Designing a nanobody against tRNA-specific adenosine deaminase

Our target is tRNA-specific adenosine deaminase from Actinomycetota: MLDVAVAEARAGLAEGGIPIGAALFSVDGTLLGRGHNRRVQDDDPSMHAETAAFRNAGRQRDYRKTIMVTTLSPCWYCSGLVRQFTIGAVLIGEARTFHGGHDWLAEHGVEVTVLDDERCVGLMTDFIAARPELWNEDIGEPS

Our starting nanobody, numbered sequentially along the chain, is: QVQLVESGGGLVQPGRSLRLSCAASGYDRIILIMAWYRQAPGKQRELVASIYIFGETKYADSVKGRFTISRDNGKNTVYLQMNSLKPEDTAVYYCNVNNRDYWGQGTQVTVSS

Here is the predicted structure of the unmutated complex.
Amino acid sequence: MLDVAVAEARAGLAEGGIPIGAALFSVDGTLLGRGHNRRVQDDDPSMHAETAAFRNAGRQRDYRKTIMVTTLSPCWYCSGLVRQFTIGAVLIGEARTFHGGHDWLAEHGVEVTVLDDERCVGLMTDFIAARPELWNEDIGEPS
Amino acid sequence: QVQLVESGGGLVQPGRSLRLSCAASGYDRIILIMAWYRQAPGKQRELVASIYIFGETKYADSVKGRFTISRDNGKNTVYLQMNSLKPEDTAVYYCNVNNRDYWGQGTQVTVSS
């Protein structure tokens, strides 16, 4: 399941965007939706990887038995999305380059696992080194 | 309350096989990862094998090719098929879910001639 999110992150990077990918799975293994950060591609700073995957999954009746897989710890509003719809679990590629809202999610009934995946860390580390201004815009820290 | 019930241990001769089972109950979140750990006398508990909800597995180097982890998600049960057992495999085996600090009583595996 993380491989799908990594593929999305790489696709986003190849398009000139921020290399963060996500996917929503049901617990039975069905891929419901996948996506990547689209700040650059769609000129839409609100479209993070998690929101893109959620939107691309289409309307689901119940999210309690779903897993959000993401290459990077979800930001505050993506964490809010997970909690609002009671997405049952979040599988996180890494939280070294950004620590978002996953501790809050764990406190509120969401199963959280951080894999510390070196592919995910490398993608973000290299991106931040090459395009720090773009990353800073996406985390609300413009300089 | 989370309960983990390990079973299937025993005393066996080197070269023989055992199959361990562990049923998890009372865990009210999605179980992404199930694992087997073992602890020999005087040693720290060590990871033996882990398996993710969709089947990806990892093994300690000392058991690769001899042990096979599997899971039944419908029963929240993890299994460890242990083949070609060695005296060095002697330990209490514990299952674990989601890397949380919940442990059962374990099941003793003793490999001795």
């Amino acid at each position: 399941m993380l491989d799908v999110a990594v593929a999305e992150a790489r696709a986003g990077l190849a398009e000139g965007g921020i290399p963060i990918g996500a996917a929503l799975f049901s617990v039975d293994g069905t891929l419901l939706g996948r996506g990547h950060n689209r700040r650059v591609q769609d000129d839409d700073p609100s479209m993070h990887a998690e929101t893109a995957a959620f939107r691309n999954a289409g309307r689901q009746r119940d999210y309690r038995k779903t897993i959000m897989v993401t290459t990077l710890s979800p930001c505050w509003y993506c964490s809010g999305l997970v909690r609002q719809f009671t997405i049952g679990a979040v599988l996180i590629g890494e939280a070294r380059t950004f620590h978002g809202g996953h501790d809050w999610l764990a406190e509120h009934g969401v199963e959280v696992t951080v894999l510390d995946d070196e592919r995910c860390v490398g993608l973000m580390t290299d991106f931040i080194a090459a395009r720090p201004e773009l990353w800073n815009e996406d985390i609300g820290e413009p300089s | 309350q989370v309960q983990l019930v390990e079973s299937g241990g025993g005393l066996v001769q080197p070269g023989r096989s055992l199959r361990l089972s562990c049923a998890a109950s009372g865990y009210d979140r999605i179980i992404l990862i199930m694992a087997w750990y073992r602890q020999a006398p005087g040693k720290q508990r060590e990871l033996v094998a882990s398996i993710y909800i969709f089947g990806e597995t990892k093994y300690a180097d000392s058991v690769k090719g001899r042990f096979t982890i599997s899971r039944d998600n419908g029963k929240n049960t993890v299994y460890l098929q242990m083949n070609s057992l060695k005296p060095e495999d002697t330990a209490v085996y514990y299952c674990n879910v989601n890397n949380r600090d919940y442990w059962g009583q374990g099941t003793q595996v003793t490999v001795s001639s």

Every structure and every verdict on binding here comes from computation, with no experiment behind it.

If the binder is given R29F, it is predicted to bind worse than the starting design, our reference. Arg29, in CDR1, hydrogen-bonds to the backbone of the target's Ala106 and Val110 and rests against Gly109, Val110 and Glu111. A phenyl ring cannot donate those bonds, which may be the problem, though the variant yields no reliable pose to inspect.

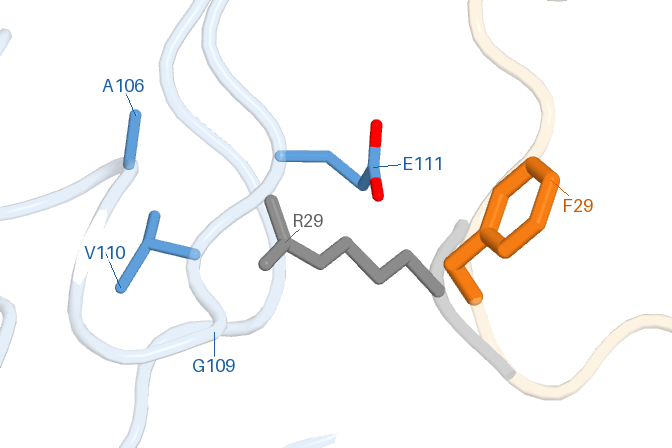
R29F, with the old side chain in gray, the new one in orange, and the target's Ala106, Gly109, Val110 and Glu111 in blue. Only one of the repeated predictions is pictured each time, with dashes for its possible hydrogen bonds; a bond that most other predictions lack is treated as absent in the text.

For F54I, predicted affinity falls sharply. The binder's Phe54, in CDR2, lies against a largely nonpolar patch made of the target's Met1, Phe25, Val27 and Gly29. With isoleucine, the binder cannot be placed with confidence. Both residues are hydrophobic, so I infer that size and shape matter here too.

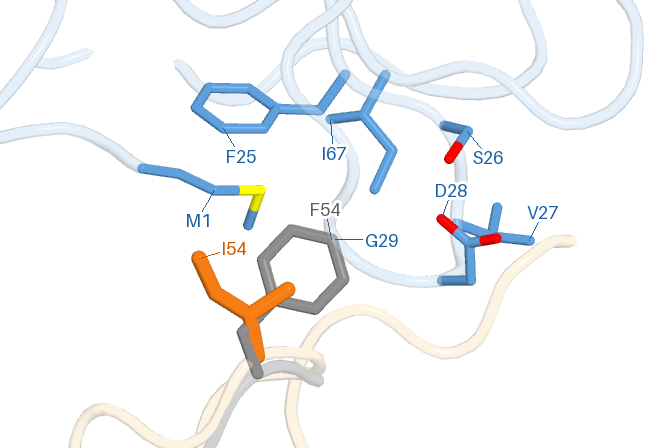
F54I beside the target's Met1, Phe25, Val27 and Gly29.

When I33L+F54Y is applied, the modelled interaction should weaken greatly. The binder's Ile33, in CDR1, only grazes the target's Thr113, while tyrosine would bring a hydroxyl to the patch around Phe54. That hydroxyl is a plausible culprit, but with paired mutations and no dependable pose, we cannot assign the blame.

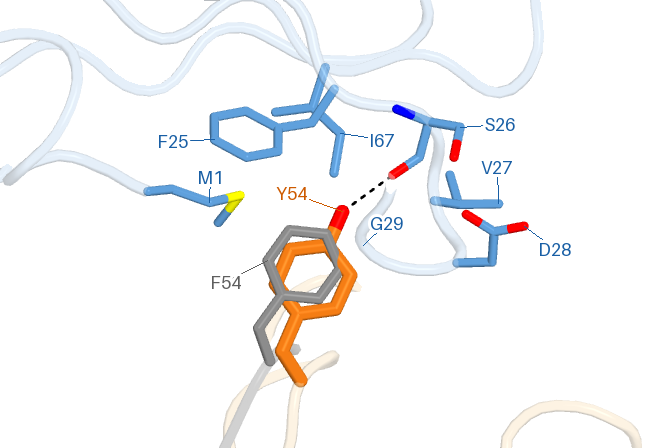
F54Y beside the target's Met1, Phe25, Val27 and Gly29.

Give the binder Y52F, and it is expected to bind about as well as the reference. This CDR2 position leans on the target's Leu115 with either ring, so the hydroxyl appears dispensable. With nothing gained, we keep tyrosine.

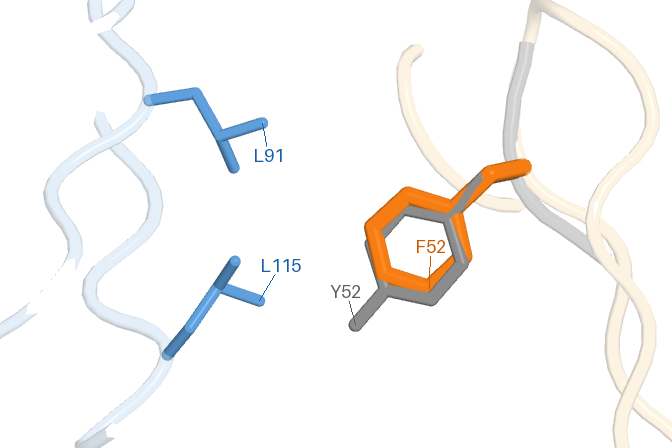
Y52F near the target's Leu91 and Leu115.

With F54R, computed affinity drops a long way, and no convincing pose emerges. Arginine puts a charged group where the ring met the target's Met1, Phe25 and Val27. Taking a charge out of water is costly, and these nonpolar side chains presumably offer little in return.

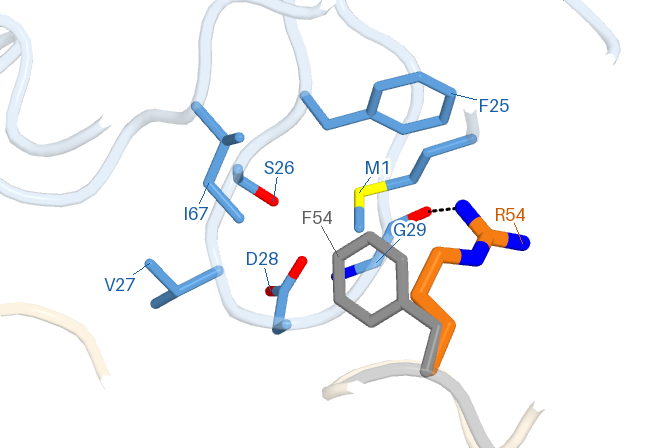
F54R beside the target's Met1, Phe25, Val27 and Gly29.

Apply I53L+N98G, and the predicted association weakens. In CDR2, Ile53 sits against the target's Met1 and Ile67, whereas leucine merely brushes Val27 and Ile67. In CDR3, Asn98 hydrogen-bonds to the target's Glu111, and glycine has no side chain to do so. The binder's Phe54 picks up the target's Asp28, apparently too little to compensate. Either mutation, or both, could explain the loss.

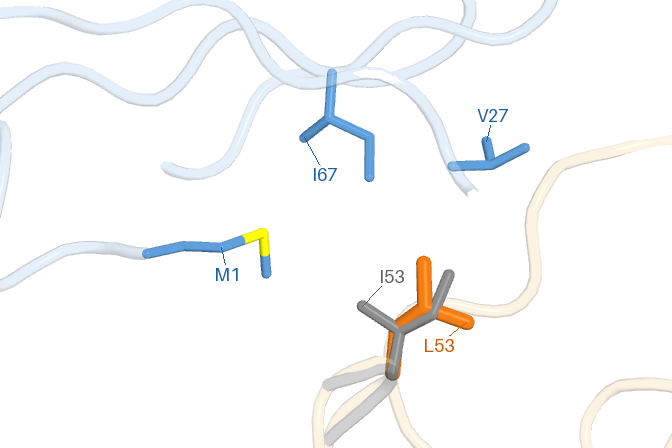
I53L near the target's Met1, Val27 and Ile67.

If the binder receives R100K+D101N, it is predicted to bind better. Lys100, in CDR3, keeps the salt bridge that arginine made with the target's Glu111 and adds a hydrogen bond to the backbone of Val112. Binder position 101 has no lasting contact either way, although asparagine removes a negative charge from a loop that binds a glutamate. Both changes could help, and we cannot separate them. The pair is carried forward as our new reference.

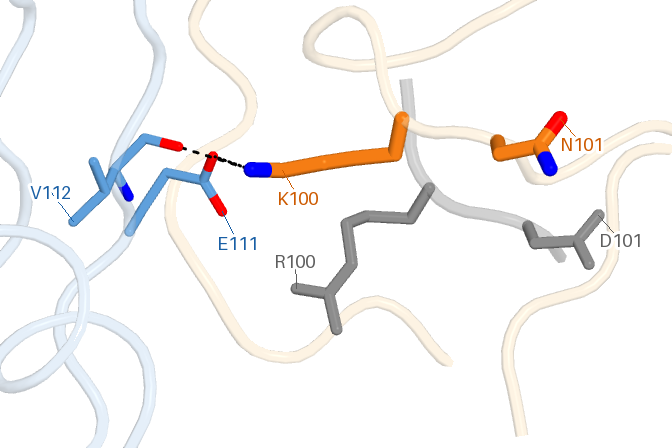
R100K+D101N with the target's Glu111 and Val112.

For Y27E+F54L, predicted affinity goes down. The binder's Tyr27, in CDR1, touches and hydrogen-bonds to the target's Glu111, while a glutamate, bearing the same charge as that partner, makes no stable contact. Leu54 still reaches the target's Met1 and Gly29 but loses Phe25 and Val27, the latter now met by the binder's Ile53. This variant alone cannot tell us which mutation matters more.

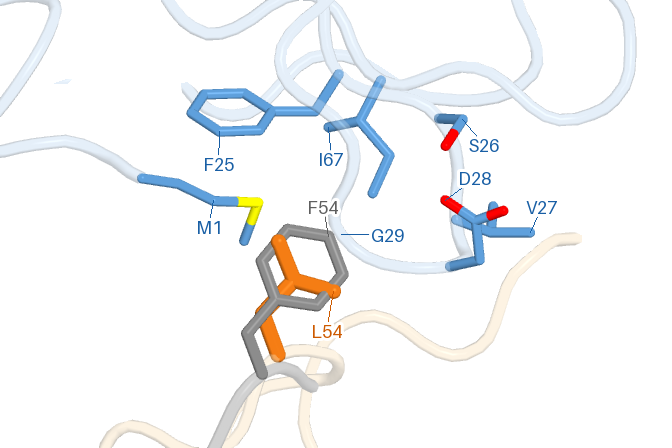
F54L beside the target's Met1, Phe25, Val27 and Gly29.

When I33T+F54D is applied, the modelled interaction should become far weaker. The binder's Ile33 only skims the target's Thr113 and Leu115, whereas Phe54 is in close contact with its patch. A small, charged aspartate seems a poor replacement for that ring, but no trustworthy pose results, and threonine may share the responsibility.

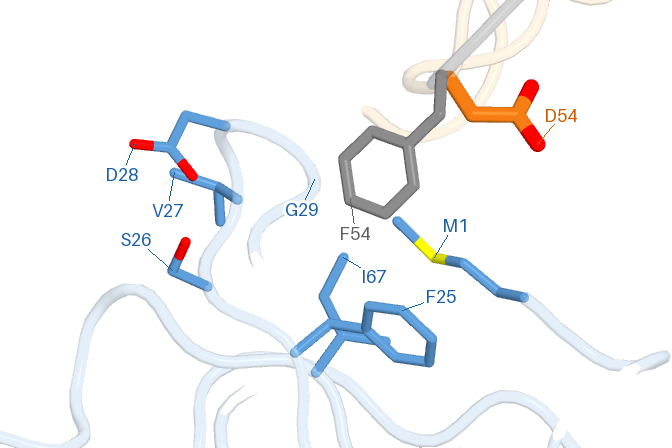
F54D beside the target's Met1, Phe25, Val27 and Gly29.

Given Y52L, the binder is expected to bind much as the reference does. Leucine keeps the contact with the target's Leu115 and adds Leu91, and the binder's Glu56 gains a hydrogen bond to the backbone of the target's Met1. Meanwhile, the binder's Arg29 loses its backbone bonds to Ala106 and Val110, along with its packing against Val110. Gains and losses may cancel, and the reference stays.

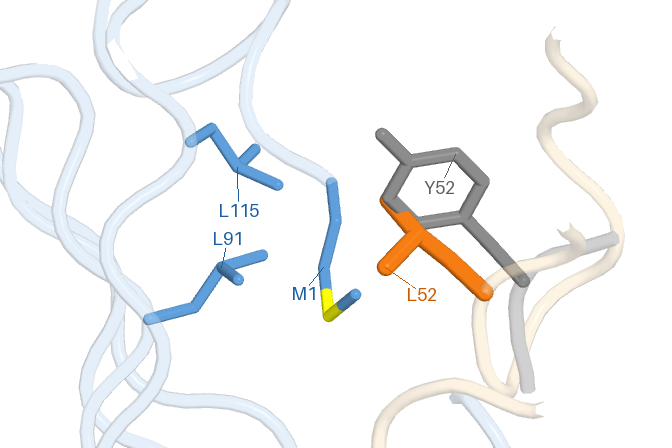
Y52L near the target's Met1, Leu91 and Leu115.

With Y27V, computed affinity is essentially level. Valine gives up the tyrosine's hold on the target's Glu111, but the binder's Arg29 now forms a salt bridge with that glutamate. The tyrosine's bond therefore looks replaceable, though we have no gain to carry forward.

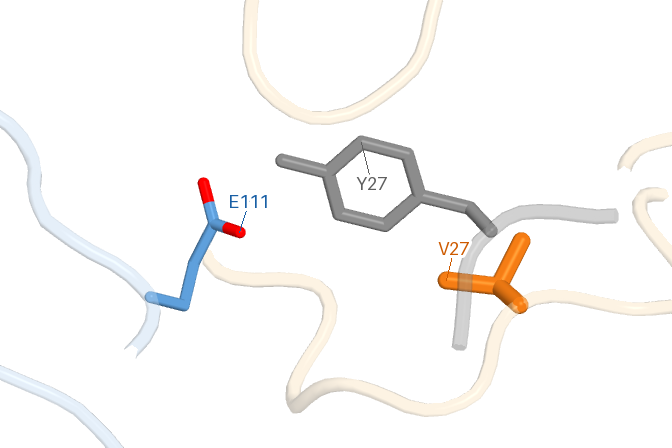
Y27V near the target's Glu111.

Apply K100Y, and the predicted interaction weakens. Tyrosine finds no consistent partner, so the salt bridge to the target's Glu111 and the bond to the Val112 backbone both go. The binder's Arg29 pairs with Glu111 and its Ile30 touches the target's Lys65, without making up the difference. Since arginine and lysine both form the bridge, position 100 seems to need a positive charge.

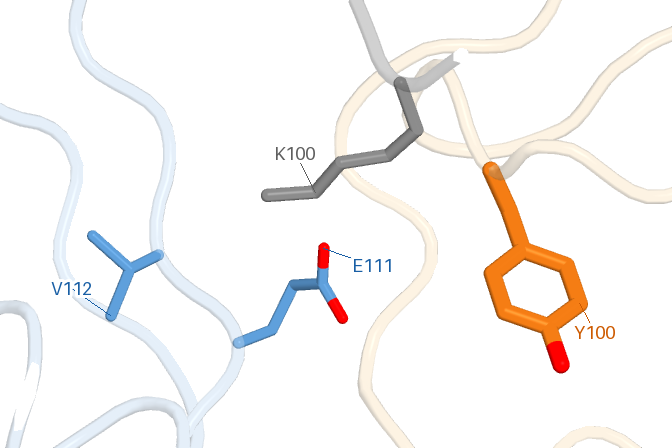
K100Y with the target's Glu111 and Val112.

If the binder is given Y27H, it is predicted to bind no differently. Histidine makes only glancing contact with the target's Glu111, and this time no new contact appears elsewhere. Together with valine, that suggests Tyr27 contributes less than its hydrogen bond would lead us to think.

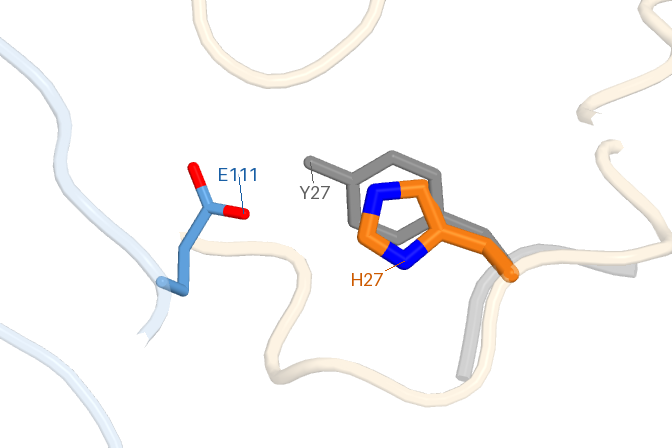
Y27H near the target's Glu111.

For R29H, predicted affinity declines. Histidine still touches the target's Gly109 and Glu111 and hydrogen-bonds to the Gly109 backbone, but the bonds to Ala106 and Val110 disappear. Like phenylalanine, it lacks arginine's reach and dependable positive charge, which probably suit this stretch of backbone oxygens beside a glutamate.

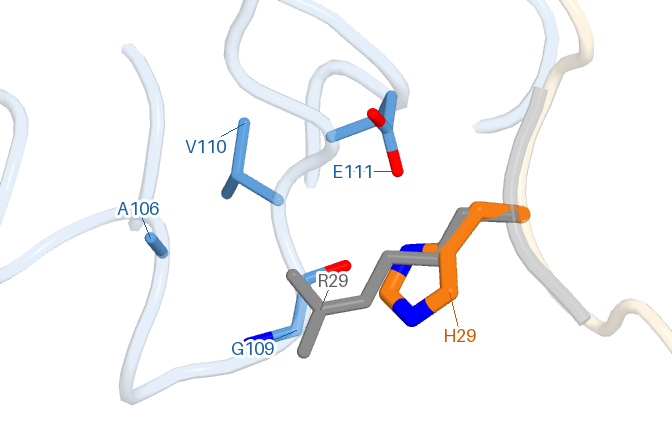
R29H with the target's Ala106, Gly109, Val110 and Glu111.

When I30M is applied, the modelled interaction should strengthen. In the current reference, Ile30 of CDR1 rests on the target's Val27, Gly88 and Ala89. Methionine keeps these and also reaches Lys65 and Ile67, which isoleucine touched in the starting design but no longer holds here. A longer, more flexible nonpolar chain seems to span this surface more readily. This variant becomes the reference.

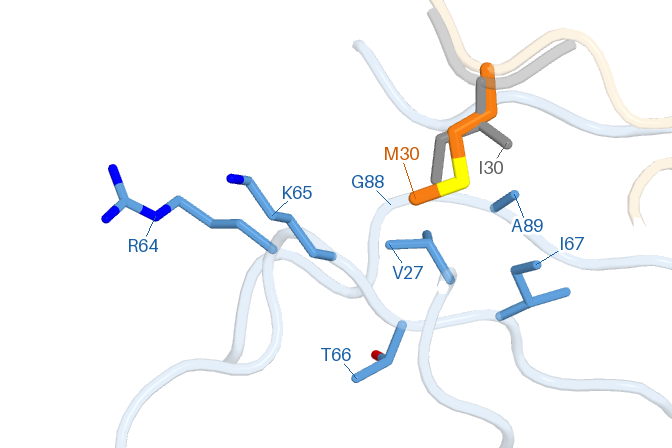
I30M among the target's Val27, Lys65, Ile67, Gly88 and Ala89.

Give this reference Y52L, and it is expected to bind better. Leucine now trades the target's Leu115 for Met1. The binder's Glu56 again bonds to the Met1 backbone, and it also escapes an unfavorable approach to the target's Asp3, another negative charge. This time Arg29 keeps its bonds, which may explain why a mutation that was neutral before Met30 now helps. We adopt it as the reference.

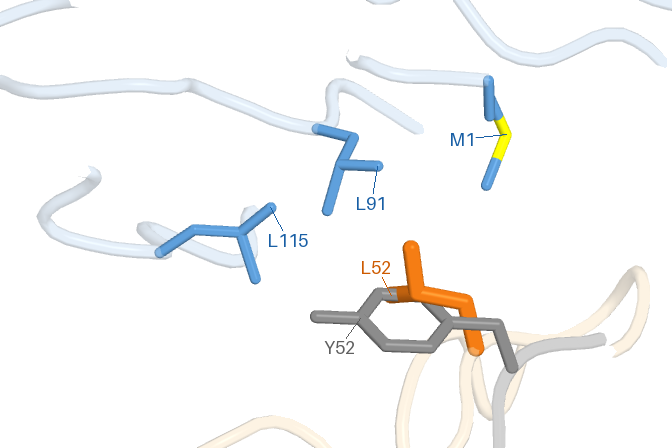
Y52L near the target's Met1, Leu91 and Leu115.

With F54L on its own, computed affinity falls. Leucine retains the target's Met1, Phe25 and Gly29 but loses Val27 and Ile67, both of which the ring reaches in this reference. The binder's Leu52 gains the target's Leu91, while its Glu56 comes close to Asp3 again. Leucine apparently covers too little of the patch, so it could also account for the earlier loss with Y27E+F54L.

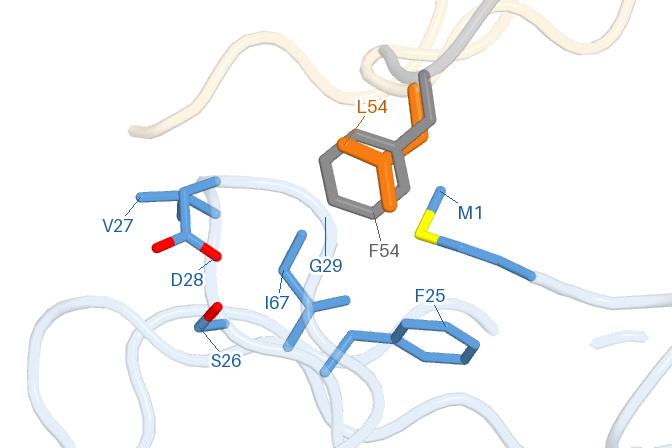
F54L beside the target's Met1, Phe25, Val27, Gly29 and Ile67.

When R29G is applied, the predicted interaction should weaken. Glycine loses the bonds to the target's Ala106 and Val110 and hardly meets Glu111. Elsewhere, the binder's Met30 slips off Lys65, and its Asn98 no longer packs against Glu111. New contacts from Leu52 to the target's Leu91 and Leu115, and from Phe54 to Asp28, do not rescue it. The arginine may help seat its neighbors as well as itself.

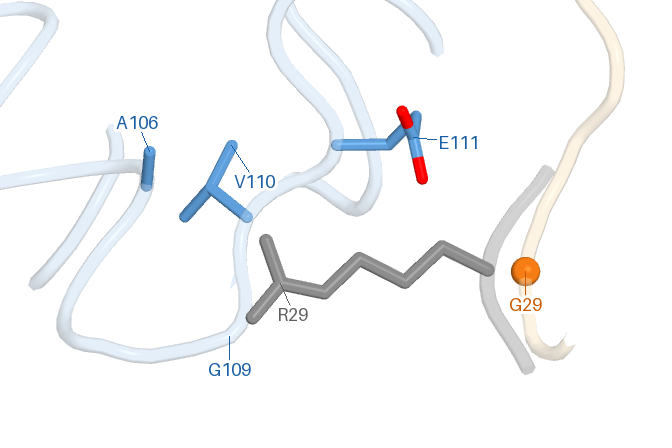
R29G with the target's Ala106, Gly109, Val110 and Glu111.

The best design overall therefore carries I30M+Y52L+R100K+D101N. It is predicted to bind far better than the starting nanobody, although confidence in its modelled interface is only moderate.

Its sequence is: QVQLVESGGGLVQPGRSLRLSCAASGYDRMILIMAWYRQAPGKQRELVASILIFGETKYADSVKGRFTISRDNGKNTVYLQMNSLKPEDTAVYYCNVNNKNYWGQGTQVTVSS

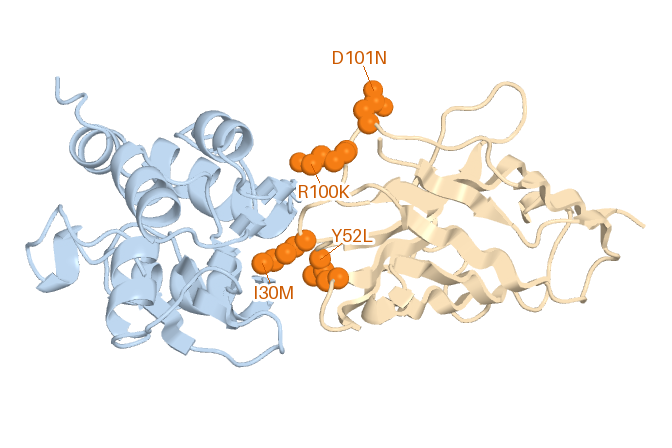
The final complex, with the target in pale blue, the binder in pale orange, and the side chains that differ from the start as orange spheres.

So what does this target want? The predictions favor broad nonpolar coverage of its Met1, Phe25, Val27, Ile67 and Ala89. The binder's Phe54 is central, since every variant that replaces it fares worse, even with another hydrophobic residue. A flexible methionine is favored at position 30, with Leu32 and Ile53 completing the surface. Leucine at 52 helps once Met30 is present, in a pose where Glu56 bonds to the target's Met1 backbone and stays clear of Asp3.

Around the target's Glu111, the predictions favor positive charges and hydrogen-bond donors. The binder's Arg29 reaches the backbone of Ala106 and Val110, while Lys100, introduced together with Asn101, bridges to Glu111 and bonds to the backbone of Val112. Asn98 also binds Glu111, and Asn99 the backbone of Val114, though neither is tested alone. Binder position 27 is more forgiving, accepting valine or histidine.

The changes to avoid, on these predictions, are smaller or charged side chains at 54, a ring or glycine in place of Arg29, and giving up the positive charge at 100.